A glutamate on one helix of the target, a YjbQ family protein from Anaerolineae, sat opposite two arginines of the starting nanobody, with more acidic residues along the helix and loops to either side. All structures and binding effects described here were predicted by computation, and none was measured in a laboratory.

Target sequence: MVVTQEFHLSTEGYCDIHNITEAVAAAVQASGLNQGIATVFTPSATSAITTVEYESGMLADFEDFFERVAAQAWEYKHNQRWHDGNGFSHVRAALLGPSLSVPFTNKRLMLGTWQQIVFIDFDNRRRSRKVIIQLIGD

Starting nanobody: DVQLVESGGGVVQPGGSLRLSCVASGYDSDIYSAGWYRQAPGKEREKVAHIFSNGSTIYADSAKGRFTISRDESKNTVYLQMNSLRPEDTAAYYCRARFYDLPGAYWGQGTLVTVSS

The two are predicted to dock like this:
Amino acid sequence: MVVTQEFHLSTEGYCDIHNITEAVAAAVQASGLNQGIATVFTPSATSAITTVEYESGMLADFEDFFERVAAQAWEYKHNQRWHDGNGFSHVRAALLGPSLSVPFTNKRLMLGTWQQIVFIDFDNRRRSRKVIIQLIGD
Amino acid sequence: DVQLVESGGGVVQPGGSLRLSCVASGYDSDIYSAGWYRQAPGKEREKVAHIFSNGSTIYADSAKGRFTISRDESKNTVYLQMNSLRPEDTAAYYCRARFYDLPGAYWGQGTLVTVSS
């Protein structure tokens, strides 16, 4: 059985990291499925999904990491072609990826104790973002 | 609440210099990392400089050699020294910082820099 749900969030850009664990868990509960796989997907080239321990030190380290490897201040060929100034956001999103799969059983995500699902908006402006949660199971 | 307050903006002739300050107040925590951004009328906000927690720095190509970001940890203050200013540097300048024990980043309200003769 396949159940597709989605939700929306408002983001500030500039490596805006949102803990979406509760929204994904709610989607599992609302699906009527007992066990399976939850795919979490951002349909955007400037946002990404992964897991972290959601605490201030990790969030600070993570943003600074992206500044070291794909700095906002650098010139990108994307910017020269499209004149939108957000080449860094495309590179960062592609490096991290737009999706992950999380198994669930007994209607609960099989996450570790210190593991949260996060949505990251790398873009350079405020956005209304969509997250797709597609569940397959029984 | 945490506030970041920029100061030091003003009107200056081409070739002149300004030093911007960004002071953190309302919270007893050190700045972890910080950046300076600017936004000219009708343009997107762009990052011009960043200072990491270890003191290393990066700059936009438009700022390299003319701008220097620094900080004074004892005053919880971040600076942007701007030399050899050009008319295209005219913008509102914003500081953005993260703190060691807060989960988010904070923006200042901005300070205006105008470069004209």
């Amino acid at each position: 059985m396949v159940v597709t749900q989605e939700f929306h969030l408002s983001t500030e850009g500039y490596c805006d990291i949102h803990n979406i664990t509760e929204a994904v868990a709610a989607a599992v509960q609302a699906s009527g499925l007992n066990q399976g796989i939850a795919t979490v997907f951002t349909p955007s080239a400037t946002s990404a999904i992964t897991t972290v321990e959601y605490e201030s030190g990790m969030l600070a380290d993570f943003e600074d990491f992206f500044e070291r490897v794909a700095a906002q201040a650098w010139e990108y060929k994307h910017n020269q072609r499209w004149h939108d100034g957000n080449g860094f956001s495309h590179v960062r999103a592609a490096l991290l990826g737009p999706s992950l799969s999380v198994p669930f059983t007994n209607k609960r995500l099989m996450l570790g104790t210190w593991q949260q699902i996060v949505f990251i908006d790398f873009d350079n402006r405020r956005r209304s973002r969509k997250v797709i949660i597609q569940l397959i199971g029984d | 609440d945490v506030q970041l307050v920029e100061s030091g903006g003003g009107v200056v002739q081409p070739g002149g210099s300004l030093r911007l300050s960004c002071v953190a107040s309302g919270y007893d925590s050190d700045i972890y990392s910080a950046g300076w951004y600017r936004q000219a009328p009708g343009k997107e906000r762009e990052k011009v400089a960043h200072i990491f927690s270890n003191g290393s720095t990066i700059y936009a190509d438009s700022a390299k050699g003319r701008f220097t970001i620094s900080r004074d940890e004892s005053k919880n203050t971040v600076y942007l020294q701007m030399n050899s200013l050009r008319p295209e540097d005219t913008a509102a300048y914003y500081c953005r910082a993260r703190f060691y024990d807060l989960p988010g980043a904070y923006w200042g309200q901005g300070t205006l820099v105008t470069v004209s003769s």

Numbering runs sequentially along each chain. Edited residues are the binder's, and their contact partners are the target's. Each design was compared with the working design, the best so far.

The first design combined p.Tyr32Phe and p.Tyr100Ile. In CDR1, Tyr32 had rested against target Ala60 and Asp64 and hydrogen-bonded to Asp61, while CDR3's Tyr100 grazed target Ser56. Predicted affinity was essentially unchanged, and neither edit was kept. Phe32 retained only Ala60, and Ile100 made a backbone hydrogen bond to Ser56, perhaps offsetting the loss.

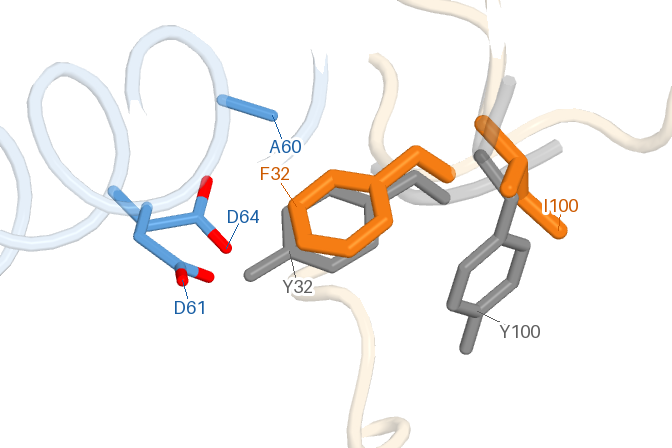
p.Tyr32Phe and p.Tyr100Ile with target Ala60, Asp61 and Asp64; close-ups show old side chains gray, new ones orange and target residues blue. Only one of the repeated predictions is pictured each time, with dashes for its possible hydrogen bonds; the text counts only contacts that most of the models share.

In CDR2, p.Phe52Leu replaced a ring lying across target Asp64, Glu67 and Arg68. The modelled interaction got much weaker, with no reliable pose. Leucine probably covered the carbon portions of these charged side chains less well.

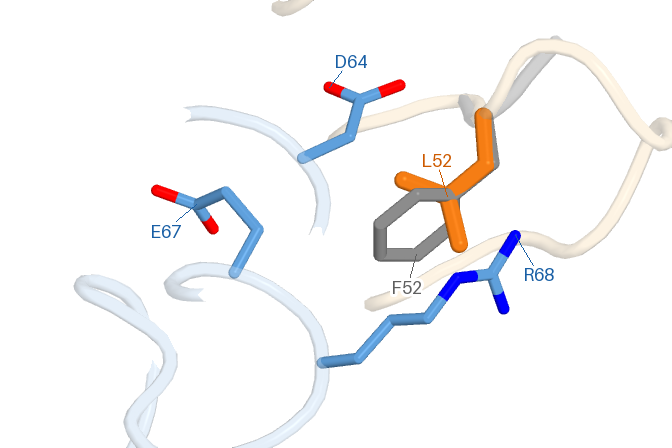
p.Phe52Leu overlaid on the earlier pose, with target Asp64, Glu67 and Arg68.

The CDR3 edit p.Leu102Gln changed a residue that only brushed target Ser56. Predicted affinity was lower. Glutamine made the same faint contact, but the binder shifted, losing hydrogen bonds from its Tyr32 and Tyr37. Its Arg45 gained a salt bridge to target Glu12 while approaching the like-charged Arg126. The local contact did not explain the shift.

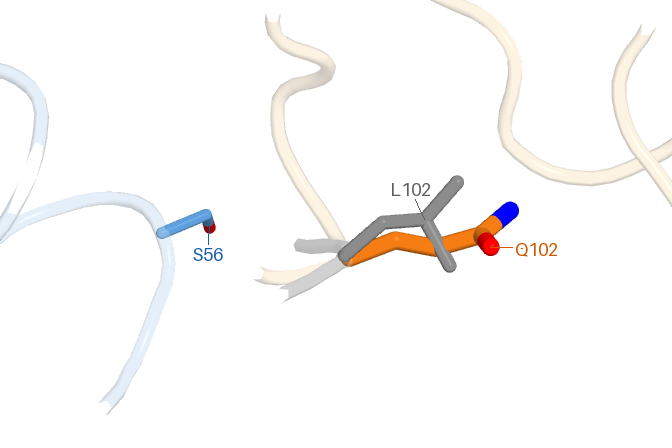
p.Leu102Gln with target Ser56, the old binder overlaid on the new pose.

Two CDR2 edits, p.Ser53Asn and p.Asn54Trp, came together. Ser53 had skimmed target Asp64, and Asn54 had hydrogen-bonded to Arg68. The pair weakened the modelled interaction. Asn53 stayed marginal, while Trp54 leaned on Arg68 without the hydrogen bond, possibly a poor exchange.

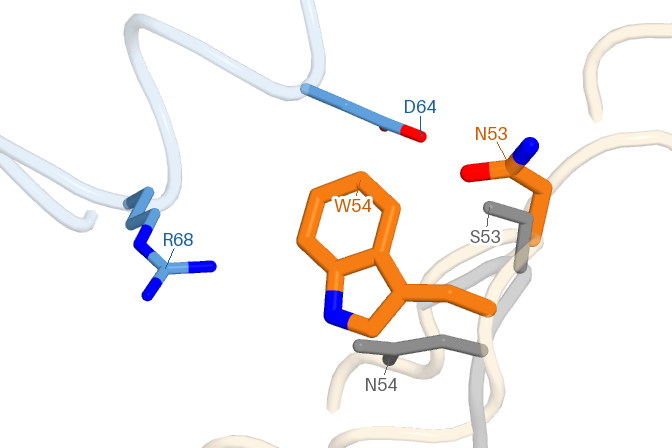
p.Ser53Asn and p.Asn54Trp with target Asp64 and Arg68.

Next, p.Phe52Leu was paired with p.Arg98Trp. Phe52 had covered the target helix, and CDR3's Arg98 had lain against Leu59, Ala60 and Glu63, forming a salt bridge with that glutamate. Predicted affinity was far lower, and no dependable pose emerged. Leu52 alone had done likewise, so tryptophan's share was unknown.

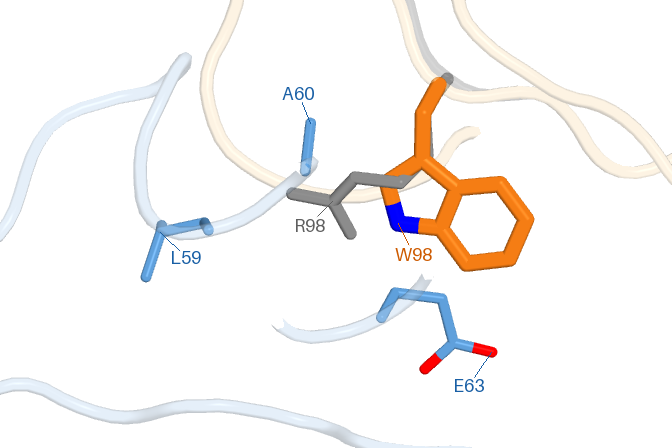
p.Arg98Trp with target Leu59, Ala60 and Glu63.

With p.Ile58Val, a CDR2 residue in light contact with target Glu67 and Ala71 lost one methyl group. The modelled interaction became far weaker, and the binder could not be placed with confidence. Such sparse contacts did not account for so large an effect.

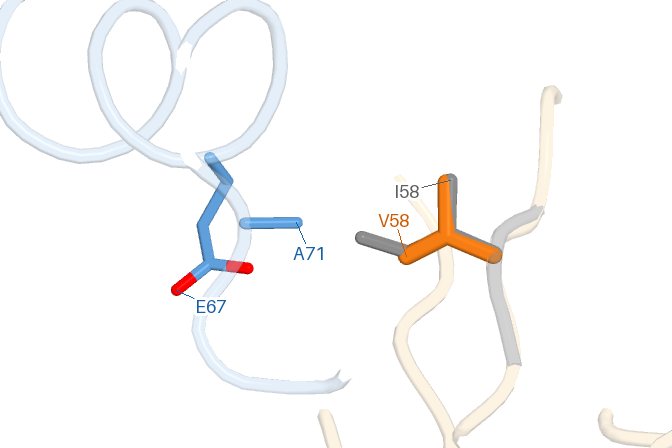
p.Ile58Val overlaid on the earlier pose, with target Glu67 and Ala71.

The edits p.Phe52Tyr and p.Pro103Tyr altered the ring over target Asp64, Glu67 and Arg68 and a CDR3 proline resting on Ser56. Predicted affinity fell steeply, leaving the pose uncertain. Either the added hydroxyl at 52 or the large ring at 103 might have fitted badly.

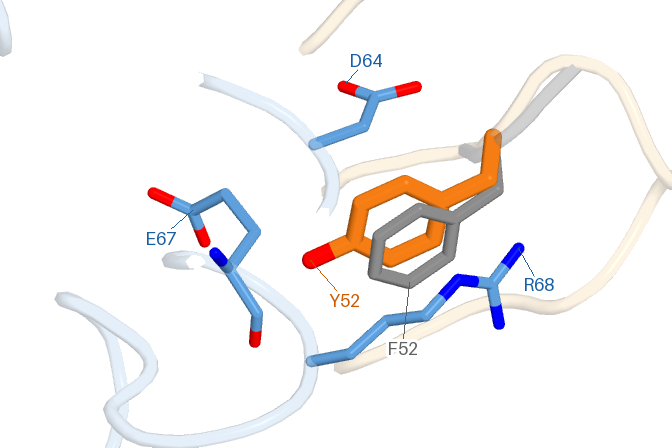
p.Phe52Tyr overlaid on the earlier pose, with target Asp64, Glu67 and Arg68.

Another design joined p.Asn54Trp and p.Pro103Gln, at residues that had contacted target Arg68 and Ser56, respectively. The result was a much weaker modelled interaction without a trustworthy pose. Trp54 had already appeared in a weaker design, so the glutamine could not be blamed alone.

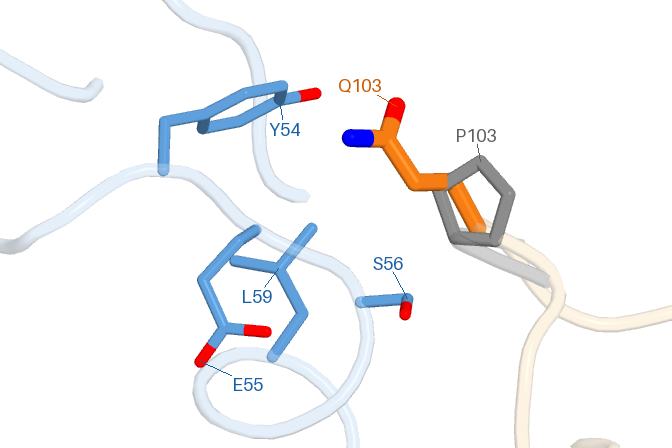
p.Pro103Gln with target Tyr54, Glu55, Ser56 and Leu59.

The single edit p.Pro103Leu again replaced the proline on target Ser56. Predicted affinity was higher, and this became the working design. Leu103 reached target Tyr54, Glu55, Ser56 and Leu59, and binder Tyr100 gained a backbone hydrogen bond to Ser56. A branched, nonpolar side chain apparently filled a partly hydrophobic patch beyond proline's reach.

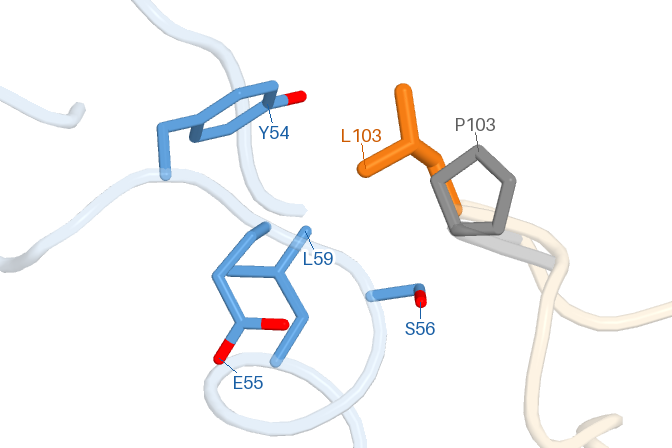
p.Pro103Leu with target Tyr54, Glu55, Ser56 and Leu59.

On that background, p.Phe52Leu was tried with p.Asn54Ser. Phe52 still spanned target Asp64, Glu67 and Arg68, while Asn54 now only grazed Arg68. The modelled interaction weakened sharply. In a shifted pose, Leu52 met Glu63 and Glu67, and Ser54 made a backbone hydrogen bond to Asp64. This again suggested that the phenyl ring helped seat the binder.

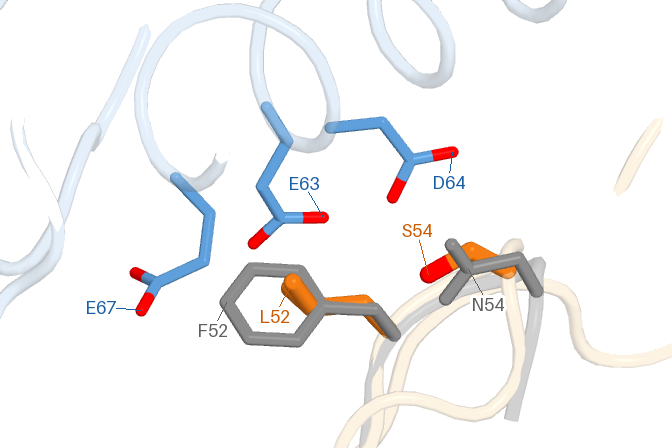
p.Phe52Leu and p.Asn54Ser with target Glu63, Asp64 and Glu67, the old binder overlaid on the new pose.

The pair p.Ile58Asn and p.Arg98Asp changed the isoleucine against target Glu67 and the arginine bridging to Glu63. Predicted affinity was much lower, with no credible pose. Aspartate would probably repel Glu63, though losing Ile58 could also have contributed.

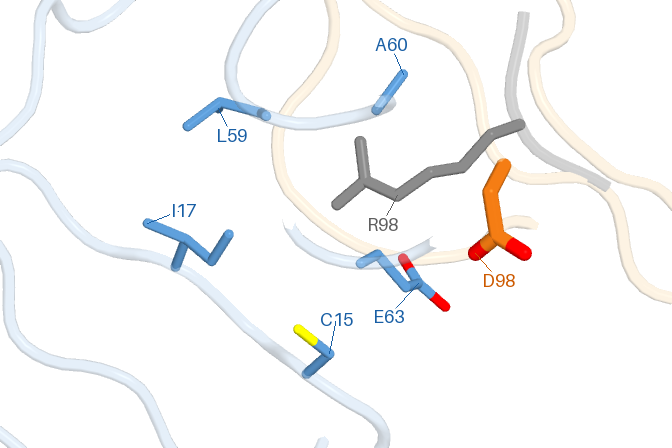
p.Arg98Asp overlaid on the earlier pose, with target Cys15, Ile17, Leu59, Ala60 and Glu63.

At the margins, p.Tyr59Leu and p.Leu102Trp replaced residues that scarcely reached target Ala73 and Ser56, respectively. The modelled interaction got far weaker. Neither new side chain held a lasting contact, and the binder shifted much as it had with Gln102. Leu102 may have supported the shape of CDR3, but Leu59 was not tested separately.

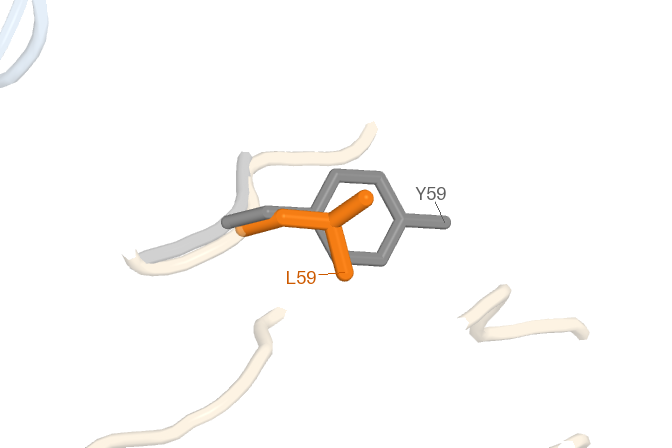
p.Tyr59Leu with the old binder overlaid on the new pose and no target residue near enough to draw.

Then came p.Ser33Thr in CDR1 and p.Phe99Leu in CDR3. Ser33 had by now only brushed target Asp64, and Phe99 had no consistent partner. Predicted affinity rose, and both edits entered the working design. Thr33 hydrogen-bonded to Asp64 and sat against Ala60, while Leu99 grazed Ser56. Binder Tyr32 traded target Asp61 and Asp64 for Ser56 and Gly57, and binder Ser53 gained a backbone hydrogen bond to Asp64. A closer fit to the helix was plausible, though neither edit was isolated.

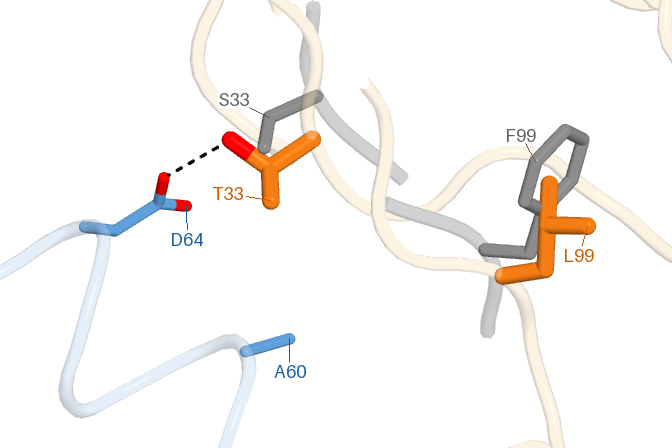
p.Ser33Thr and p.Phe99Leu with target Ala60 and Asp64.

By itself, p.Arg98Ala shortened a side chain that touched target Leu59 and Ala60, paired with Glu63 and now hydrogen-bonded to the Cys15 backbone. The modelled interaction was much weaker and the pose unresolved. Alanine presumably lacked both the reach and the charge for these contacts.

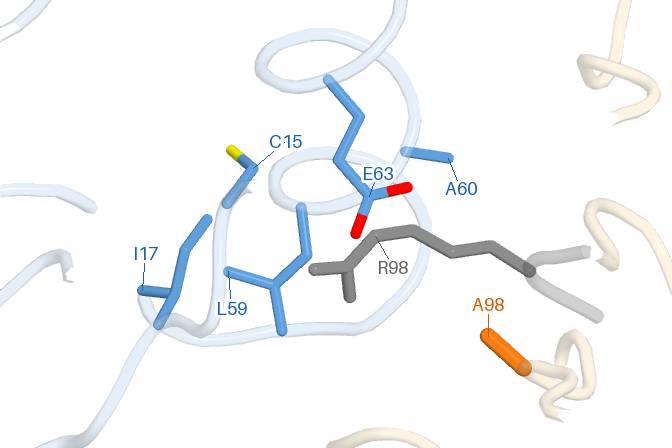
p.Arg98Ala with target Cys15, Ile17, Leu59, Ala60 and Glu63.

The edits p.Thr33Gln and p.Asp101Gly changed the threonine on target Ala60 and Asp64 and a CDR3 aspartate with a backbone hydrogen bond to Ser56. The modelled interaction got stronger, making this the working design. Gln33 kept the hydrogen bond to Asp64 and lay along it, Gly101 kept the backbone bond, and binder Tyr32 gained a hydrogen bond to target Ser56. The longer amide or the removal of negative charge near an acidic surface could have helped.

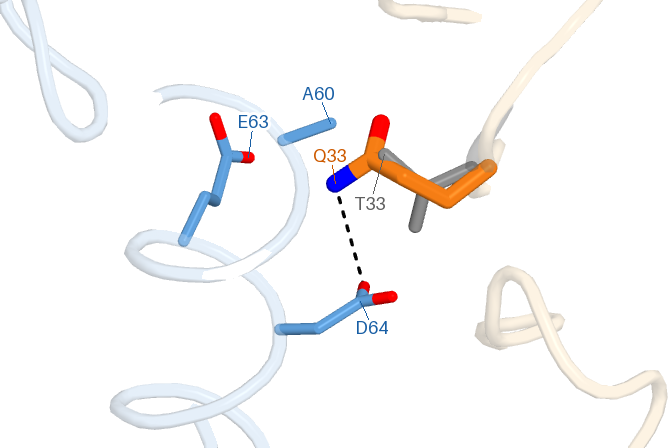
p.Thr33Gln with target Ala60, Glu63 and Asp64.

With p.Arg98Val, a small branched residue replaced the arginine contacting target Cys15, Leu59, Ala60 and Glu63. Predicted affinity dropped far below the working design's, and no convincing pose was found. Nonpolar bulk seemed no substitute for the salt bridge and hydrogen bond.

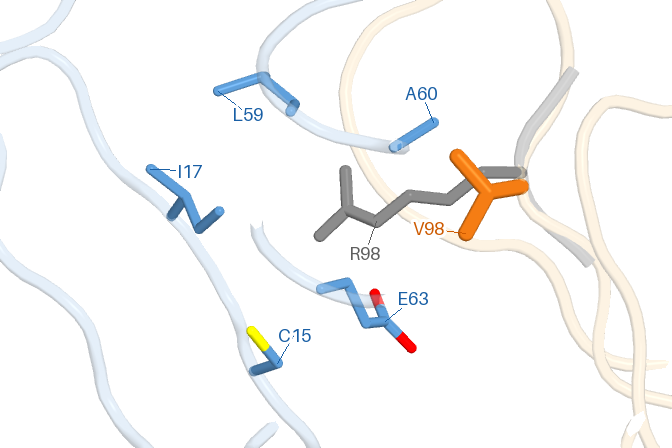
p.Arg98Val overlaid on the earlier pose, with target Cys15, Ile17, Leu59, Ala60 and Glu63.

The best design overall carried p.Ser33Gln, p.Phe99Leu, p.Asp101Gly and p.Pro103Leu. Its interface was confidently modelled, and its predicted affinity was far higher than at the start.

Final nanobody: DVQLVESGGGVVQPGGSLRLSCVASGYDSDIYQAGWYRQAPGKEREKVAHIFSNGSTIYADSAKGRFTISRDESKNTVYLQMNSLRPEDTAAYYCRARLYGLLGAYWGQGTLVTVSS

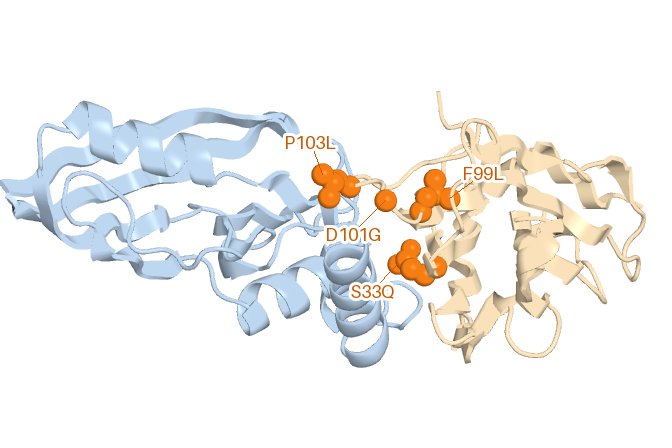
The final complex, with the target pale blue, the binder pale orange and side chains differing from the start as orange spheres.

The predictions favored a binder with Arg98 at target Glu63, accompanied by the unedited Arg96, and with Phe52 across target Asp64, Glu67 and Arg68. They also favored leucine at binder position 103 on the target's Tyr54 and Leu59 patch and, less certainly, a hydrogen-bond donor at 33 for target Asp64. Binder Tyr37, Lys47 and Trp107 supplied untested framework contacts around target Tyr14, Glu67 and Gln72. The modelling argued against replacing the binder's Arg98 or Phe52, shortening Ile58 or making Leu102 polar, and it cast doubt on tryptophan at 54.